Researcher: The target is the ribosomal subunit interface protein from Gilvibacter.

Target sequence: MRINYEYHDVASSEVLENFTQNKVQHILKRSDRITGVDVYFKVNDAQLARDRMTAGIRVELPGETLFAEAVNDEFQKSVAQATDELLVQLEKYKAKSANH

Starting nanobody, numbered sequentially: QVQLVESGGGLVQAEGSLRLSCLVSGDISEFALMGWYRQAPGKQREFVARIATETLIKYADSVRGRFTISKDNSKKTLYLQMGSLQPEDTAVYYCRLILLYSYWGQGTQVTVSS

The two are predicted to dock like this:
């Protein structure tokens, strides 16, 4: 599945996209109902040198959009945290759909 | 391994100028975001400037108009041109590269005498 990337105040990065693709693959393996994935990376304006790298991940499903965002001192941690949050949300979505 | 090495610090009179350099070495081919930070004695490290592209540059209010950040990706080098230096600019200056992980240099001392 192709991921759409947006960058805010940071240049595009193949290294970052490859890492994020691998993490998102774990989400994609948990459901064949996913129709789209959007990712953004942002550096927040700040006076301190920590907790500035934002990653947001949006996952499209039938009747639902899942979203997680995390902020850390490096993008690797933010992507990993957002992915973990989405896995939790995806399990809840699957349980809800199974009851209908 | 990725290493960042700052140079160009030193002692300078007030209203003087310095140019800092930061050389990036190791197995890395992308420079998505780089910046300069500084830490004065007894203070927290603070943001000075960052650059993503030639048109995506941010400065701290305290240095805007006096400092200029630039980079040369082909030379793997980040620069900070510091002008109109004041004693309040005295600090250790650190180079930072943000990619997948965040990398820091060891720092270079800048001392501005009155």
């Amino acid at each position: 599945m192709r991921i759409n990337y947006e960058y805010h105040d940071v240049a595009s990065s193949e290294v970052l996209e490859n890492f994020t693709q691998n993490k998102v693959q774990h989400i994609l393996k948990r459901s064949d109902r996913i129709t789209g994935v959007d990712v953004y990376f942002k550096v927040n304006d700040a006076q301190l040198a920590r907790d500035r790298m934002t990653a947001g991940i949006r996952v499209e499903l039938p009747g639902e959009t899942l979203f997680a965002e995390a902020v850390n001192d490096e993008f690797q941690k933010s992507v990993a945290q957002a992915t973990d949050e989405l896995l939790v949300q995806l399990e809840k979505y699957k349980a809800k759909s199974a009851n209908h | 391994q990725v290493q960042l090495v700052e140079s160009g610090g030193g002692l300078v009179q007030a209203e003087g100028s310095l140019r800092l350099s930061c050389l990036v070495s190791g197995d890395i081919s992308e420079f998505a975001l780089m910046g300069w930070y500084r830490q004065a004695p007894g203070k927290q490290r603070e943001f000075v400037a960052r650059i993503a592209t030639e048109t995506l540059i941010k400065y701290a209010d305290s240095v805007r108009g006096r400092f200029t950040i630039s980079k040369d990706n082909s030379k793997k080098t980040l620069y900070l041109q510091m002008g109109s230096l004041q004693p309040e600019d005295t600090a250790v200056y650190y180079c930072r590269l943000i990619l997948l992980y965040s990398y820091w240099g060891q720092g270079t001392q800048v001392t501005v005498s009155s």

Modeller: All structures and outcomes here are computed predictions about the interface, not measurements.

Researcher: The binder's Leu99, in CDR3, grazes target Ser13, Val15 and Phe75. If it acquires L99F, which way does binding move?

Modeller: Downward, the prediction says. No reliable binding position emerges, perhaps because the ring needs more room than this spot offers.

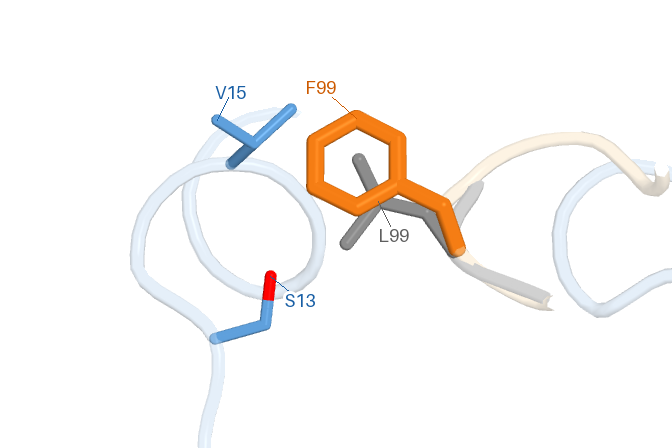
L99F near target Ser13 and Val15, with the old side chain gray, the new one orange and target residues blue. Dashes in these pictures mark polar contacts in a single prediction; some don't hold up in repeat predictions, and the text doesn't count them.

Researcher: In CDR2, Ala52 rests against target Val10. Does A52I improve binding?

Modeller: No, it is predicted to bind worse. The binder's placement becomes uncertain; branched isoleucine may crowd a contact that suits a methyl group.

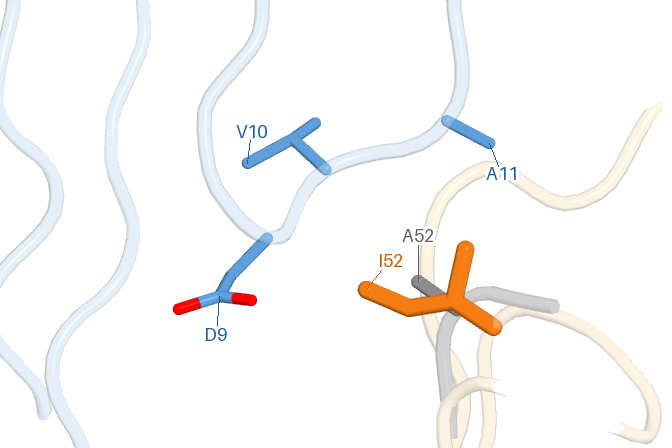
A52I beside target Asp9, Val10 and Ala11.

Researcher: Ala32, in CDR1, shares a backbone hydrogen bond with target Ala11. Does A32P make a weaker binder?

Modeller: No, a much stronger one in the prediction. Proline keeps that bond and nestles against target Ala11 and Ser13, and its ring probably steadies the loop. This design becomes the template for the next step.

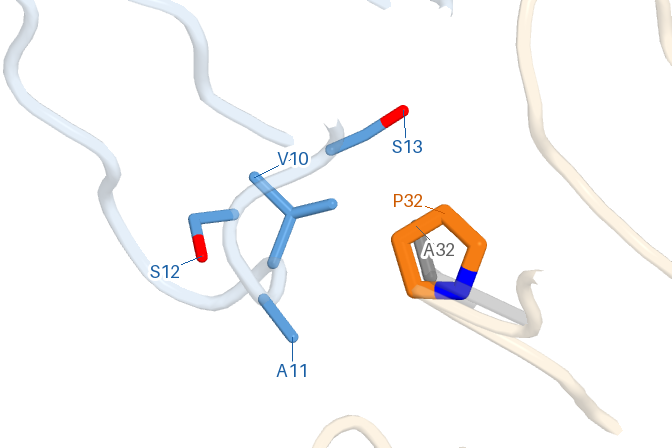
A32P beside the target stretch from Val10 to Ser13.

Researcher: Next door, Leu33 leans on target Val43. Is L33T worth it?

Modeller: Probably not; binding is predicted to fall. Threonine only brushes target Val10 and Ala11. Binder Ala52 gains contact with Ala11, but Pro32 loses its hydrogen bond there. Leucine's reach to Val43 may hold CDR1 in position.

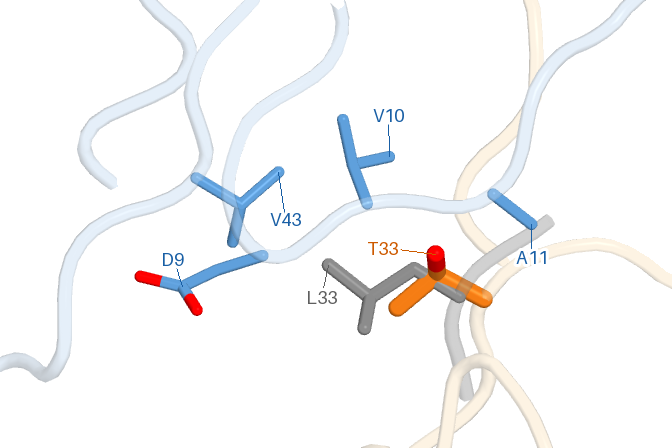
L33T with target Val10, Ala11 and Val43.

Researcher: In the template, Arg96 of CDR3 forms a salt bridge with target Asp51. Where would R96N take binding?

Modeller: Sharply downward, by prediction, with no dependable arrangement of the complex. Short, neutral asparagine cannot form a salt bridge, which is the likely cost.

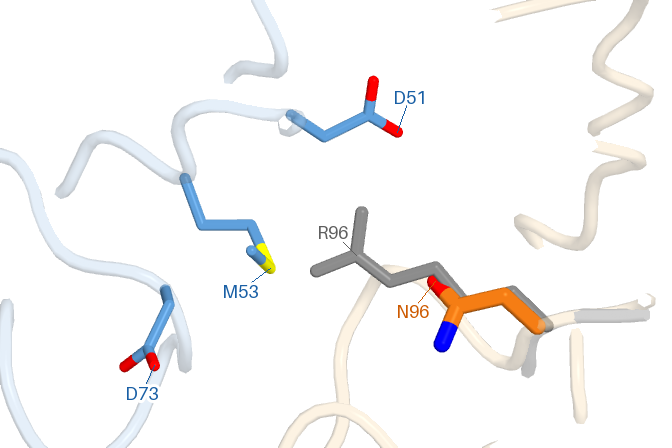
R96N laid onto the earlier design's pose, near target Asp51, Met53 and Asp73.

Researcher: Ser102, in CDR3, hydrogen-bonds to the backbone of target Asp73. Does S102P help?

Modeller: No, predicted binding is far worse. Proline touches target Glu74, but the bond is gone and binder Tyr101 loses target Gln76. Lacking a backbone NH and flexibility, proline probably fits this stretch poorly.

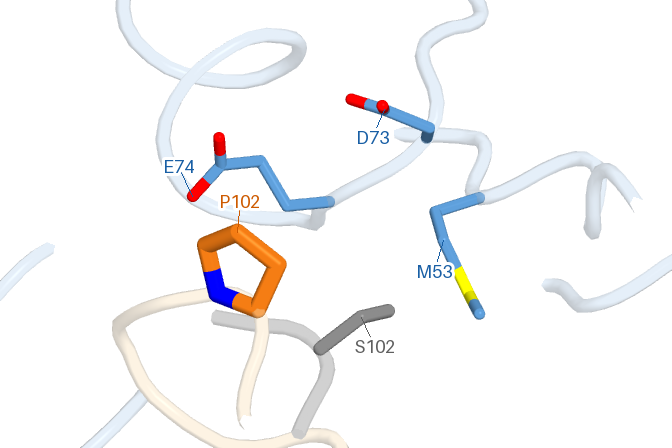
S102P near target Asp73 and Glu74.

Researcher: Pro32 bonds with target Ala11 and lies against Ser13. Does the swap P32L weaken binding?

Modeller: Yes, greatly, in the model. Leucine finds no lasting contact, the binder shifts, and its Glu30 stops resting on target Glu14. Proline's compact, rigid shape seems to matter more than hydrophobicity.

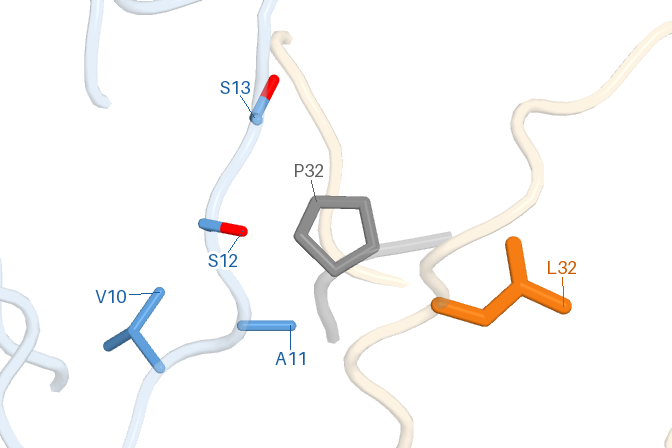
P32L beside target Val10 through Ser13.

Researcher: Back to Ala52, against target Val10. Is A52R worth having?

Modeller: Probably not; a large drop is predicted, and the docking is unreliable. With isoleucine also losing, limited space is the simplest explanation.

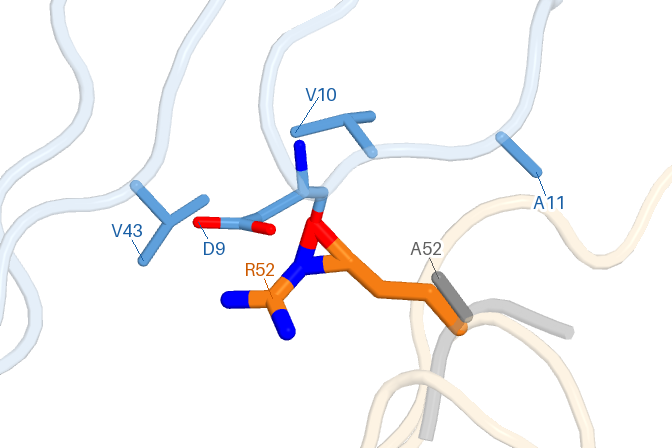
A52R near target Asp9, Val10, Ala11 and Val43.

Researcher: Lys58, in CDR2, pairs with target Asp45 in the starting design but has no steady contact in the template. What would K58L do to binding?

Modeller: Probably nothing; the prediction stays about flat. Leucine just skims Asp45, so the charge here looks dispensable. The template keeps lysine.

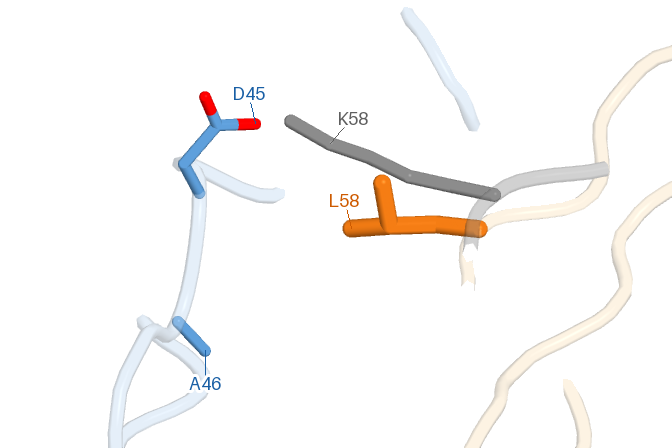
K58L near target Asp45 and Ala46.

Researcher: Pro32 again, against target Ala11 and Ser13. Does P32F bind better?

Modeller: No, far worse by prediction. Phenylalanine spreads over target Tyr7, Val10 through Ser13, and Phe75, but the backbone bond disappears. Binder Glu30 also stops resting on target Glu14, and binder Leu100 on target Val15. The ring apparently makes its contacts at other residues' expense.

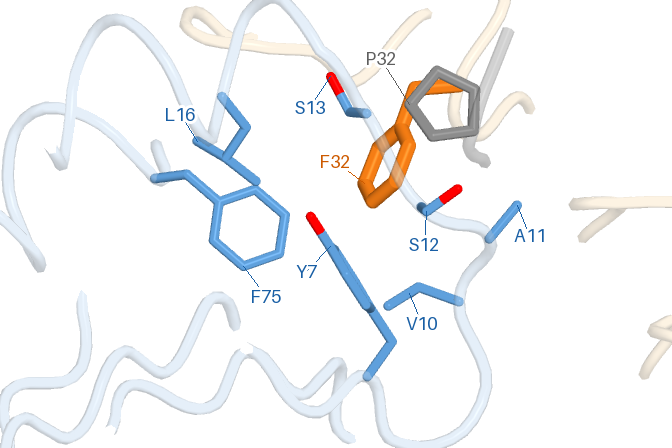
P32F among target Tyr7, Val10 through Ser13, Leu16 and Phe75.

Researcher: The binder's Thr53, in CDR2, lightly meets target Ala11. Does T53W give a weaker binder?

Modeller: Yes, weaker in the model. Tryptophan covers target Val10 and Ala11, while framework Tyr37 and Gln44 reach target Ala49 and Leu48, respectively. These added contacts don't explain the decline.

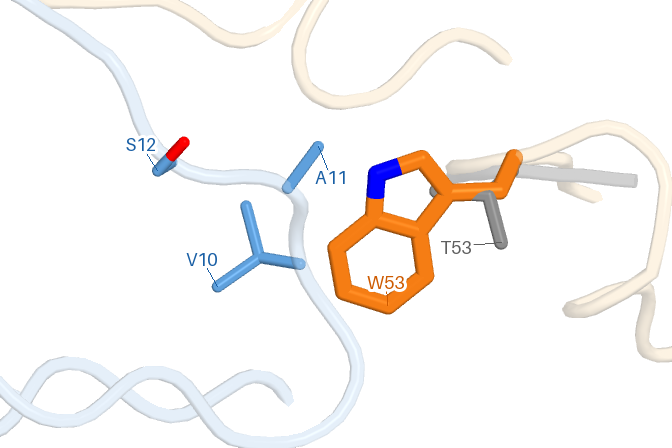
T53W beside target Val10, Ala11 and Ser12.

Researcher: Ser102 still bonds to the backbone of target Asp73. Is S102G worthwhile?

Modeller: Not for binding; little change is expected. Glycine's backbone hydrogen-bonds to target Glu74 instead. Set beside proline, this suggests that an adaptable backbone matters more than the hydroxyl. Serine stays.

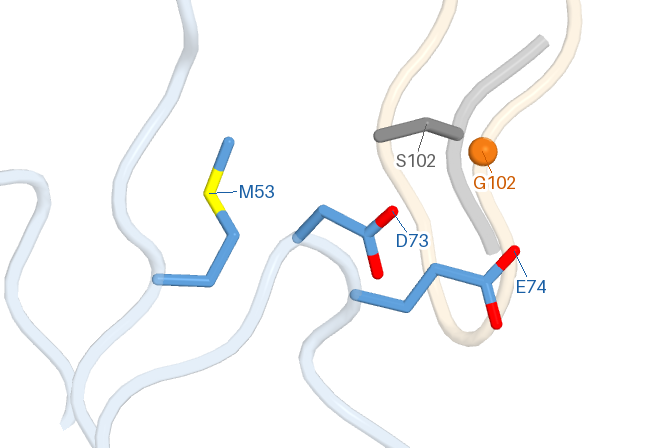
S102G near target Asp73 and Glu74.

Researcher: Arg96 lies against target Asp51 in a salt bridge. If the template takes R96K, which way does binding go?

Modeller: Upward, the model predicts. Lysine keeps the bridge, and binder Ile98 now touches Asp51 too. The slimmer side chain may allow a closer fit while supplying the charge asparagine lacks. The template now carries A32P and R96K.

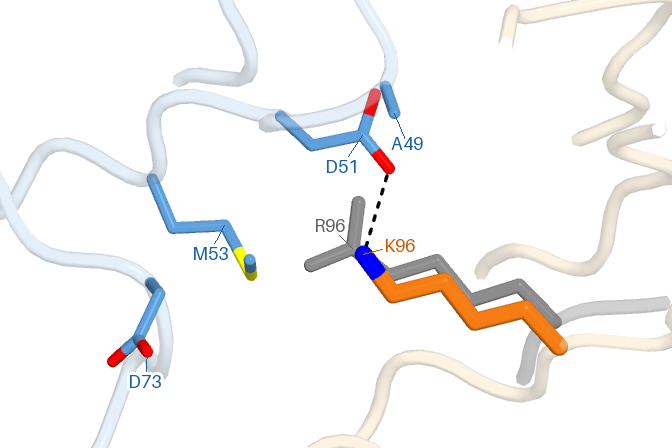
R96K with target Ala49, Asp51, Met53 and Asp73.

Researcher: Leu33 sits against target Val43. Does L33D strengthen binding?

Modeller: No, predicted binding falls steeply. Aspartate meets target Val10 instead, and despite new contacts elsewhere, binder Pro32 loses its hold on target Ala11 and Ser13. As with threonine, a shorter polar side chain seems to unseat CDR1, and a charge beside valine may add to the cost.

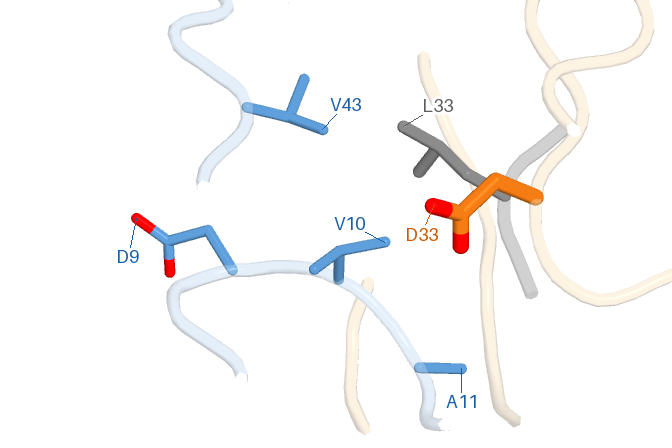
L33D near target Asp9, Val10, Ala11 and Val43.

Researcher: Arg50, in CDR2, also forms a salt bridge with target Asp51 in this template. Does R50Q weaken binding?

Modeller: Yes, markedly, by prediction, and the complex has no trustworthy geometry. Neutral glutamine probably cannot replace a positive charge facing this acidic patch.

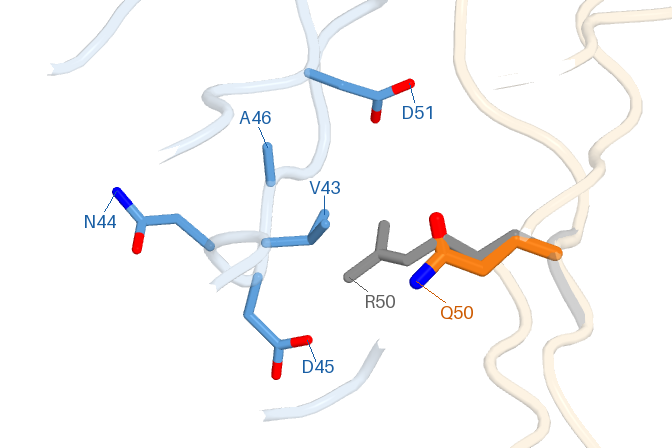
R50Q laid onto the earlier design's pose, near target Val43, Asp45 and Asp51.

Researcher: Tyr101, in CDR3, lies across target Glu74 and Gln76. Is Y101N worth taking?

Modeller: Probably not; binding is predicted to drop heavily, with no clear docking position. Asparagine likely offers too little surface to replace the ring.

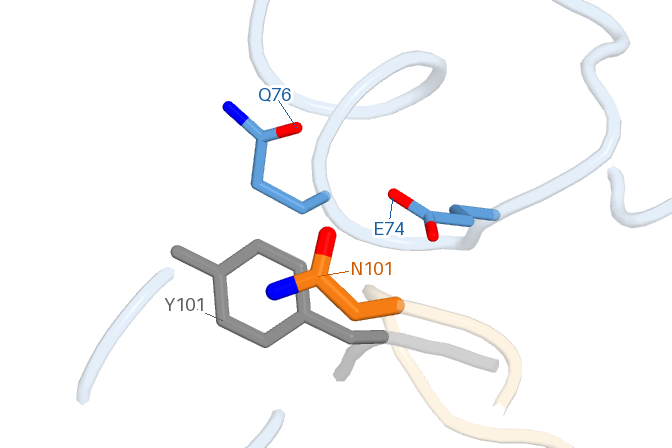
Y101N laid onto the earlier design's pose, beside target Glu74 and Gln76.

Researcher: Leu99 now presses on target Val15. Which direction would binding move with L99A?

Modeller: Upward, according to the prediction, so the swap is kept. Alanine only grazes target Phe75. Since phenylalanine loses here, less bulk may let the neighbouring binder residues settle, though the contacts alone don't establish that.

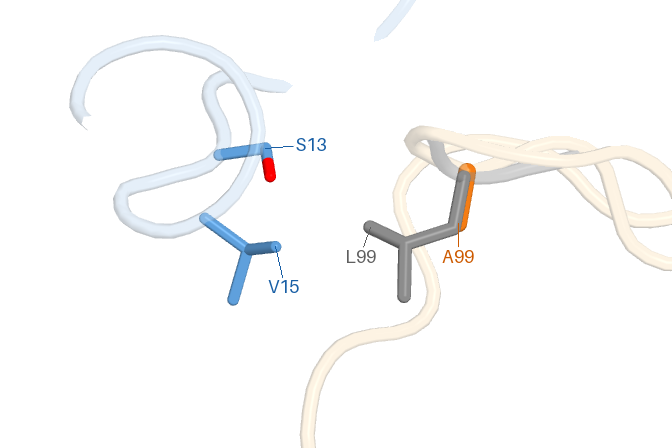
L99A near target Ser13 and Val15.

Researcher: Which design is best overall?

Modeller: The one carrying A32P, R96K and L99A, predicted to bind far better than the start, with a confidently modelled interface.

Final sequence: QVQLVESGGGLVQAEGSLRLSCLVSGDISEFPLMGWYRQAPGKQREFVARIATETLIKYADSVRGRFTISKDNSKKTLYLQMGSLQPEDTAVYYCKLIALYSYWGQGTQVTVSS

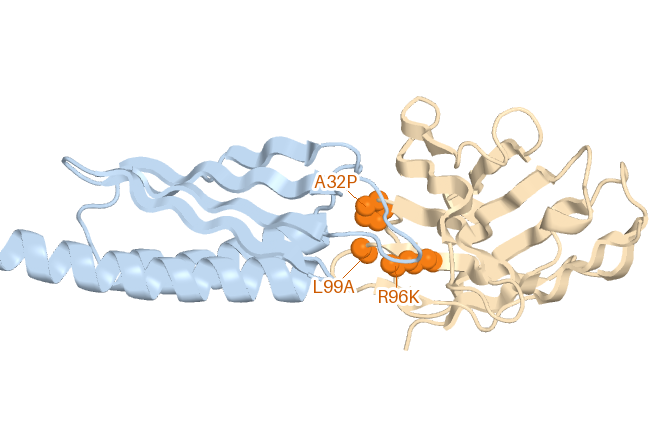
The whole final complex, with the target pale blue, the binder pale orange and the side chains that differ from the start as orange spheres.

Researcher: What does this target want from a binder?

Modeller: In CDR1, the predictions favor proline at 32, bonded through its backbone to target Ala11, and leucine at 33, reaching target Val43. Binder Glu30, never swapped, hydrogen-bonds along target Ser13 to Val15.

In CDR3, Ile98 meets target Met53 and Phe75, while Leu100 contacts target Val15, Leu16 and Phe19 and makes backbone bonds with Phe75 and Gln76; neither is varied here. Around them, the predictions favor small alanine at 99, tyrosine at 101 across target Glu74 and Gln76, and serine or glycine at 102.

They also favor positive charge facing target Asp51, with lysine ahead of arginine at binder position 96. Arg50 is worth keeping too, although its bridge is absent from the final model. The charge at 58 appears optional.

They argue against bulk at binder positions 32, 52, 53 and 99, short polar residues at 33 and 101, neutral replacements at 50 and 96, and proline at 102. On this surface, extra contacts often accompany weaker predicted binding, while compact side chains that preserve the backbone bonds and the Asp51 salt bridge fare best.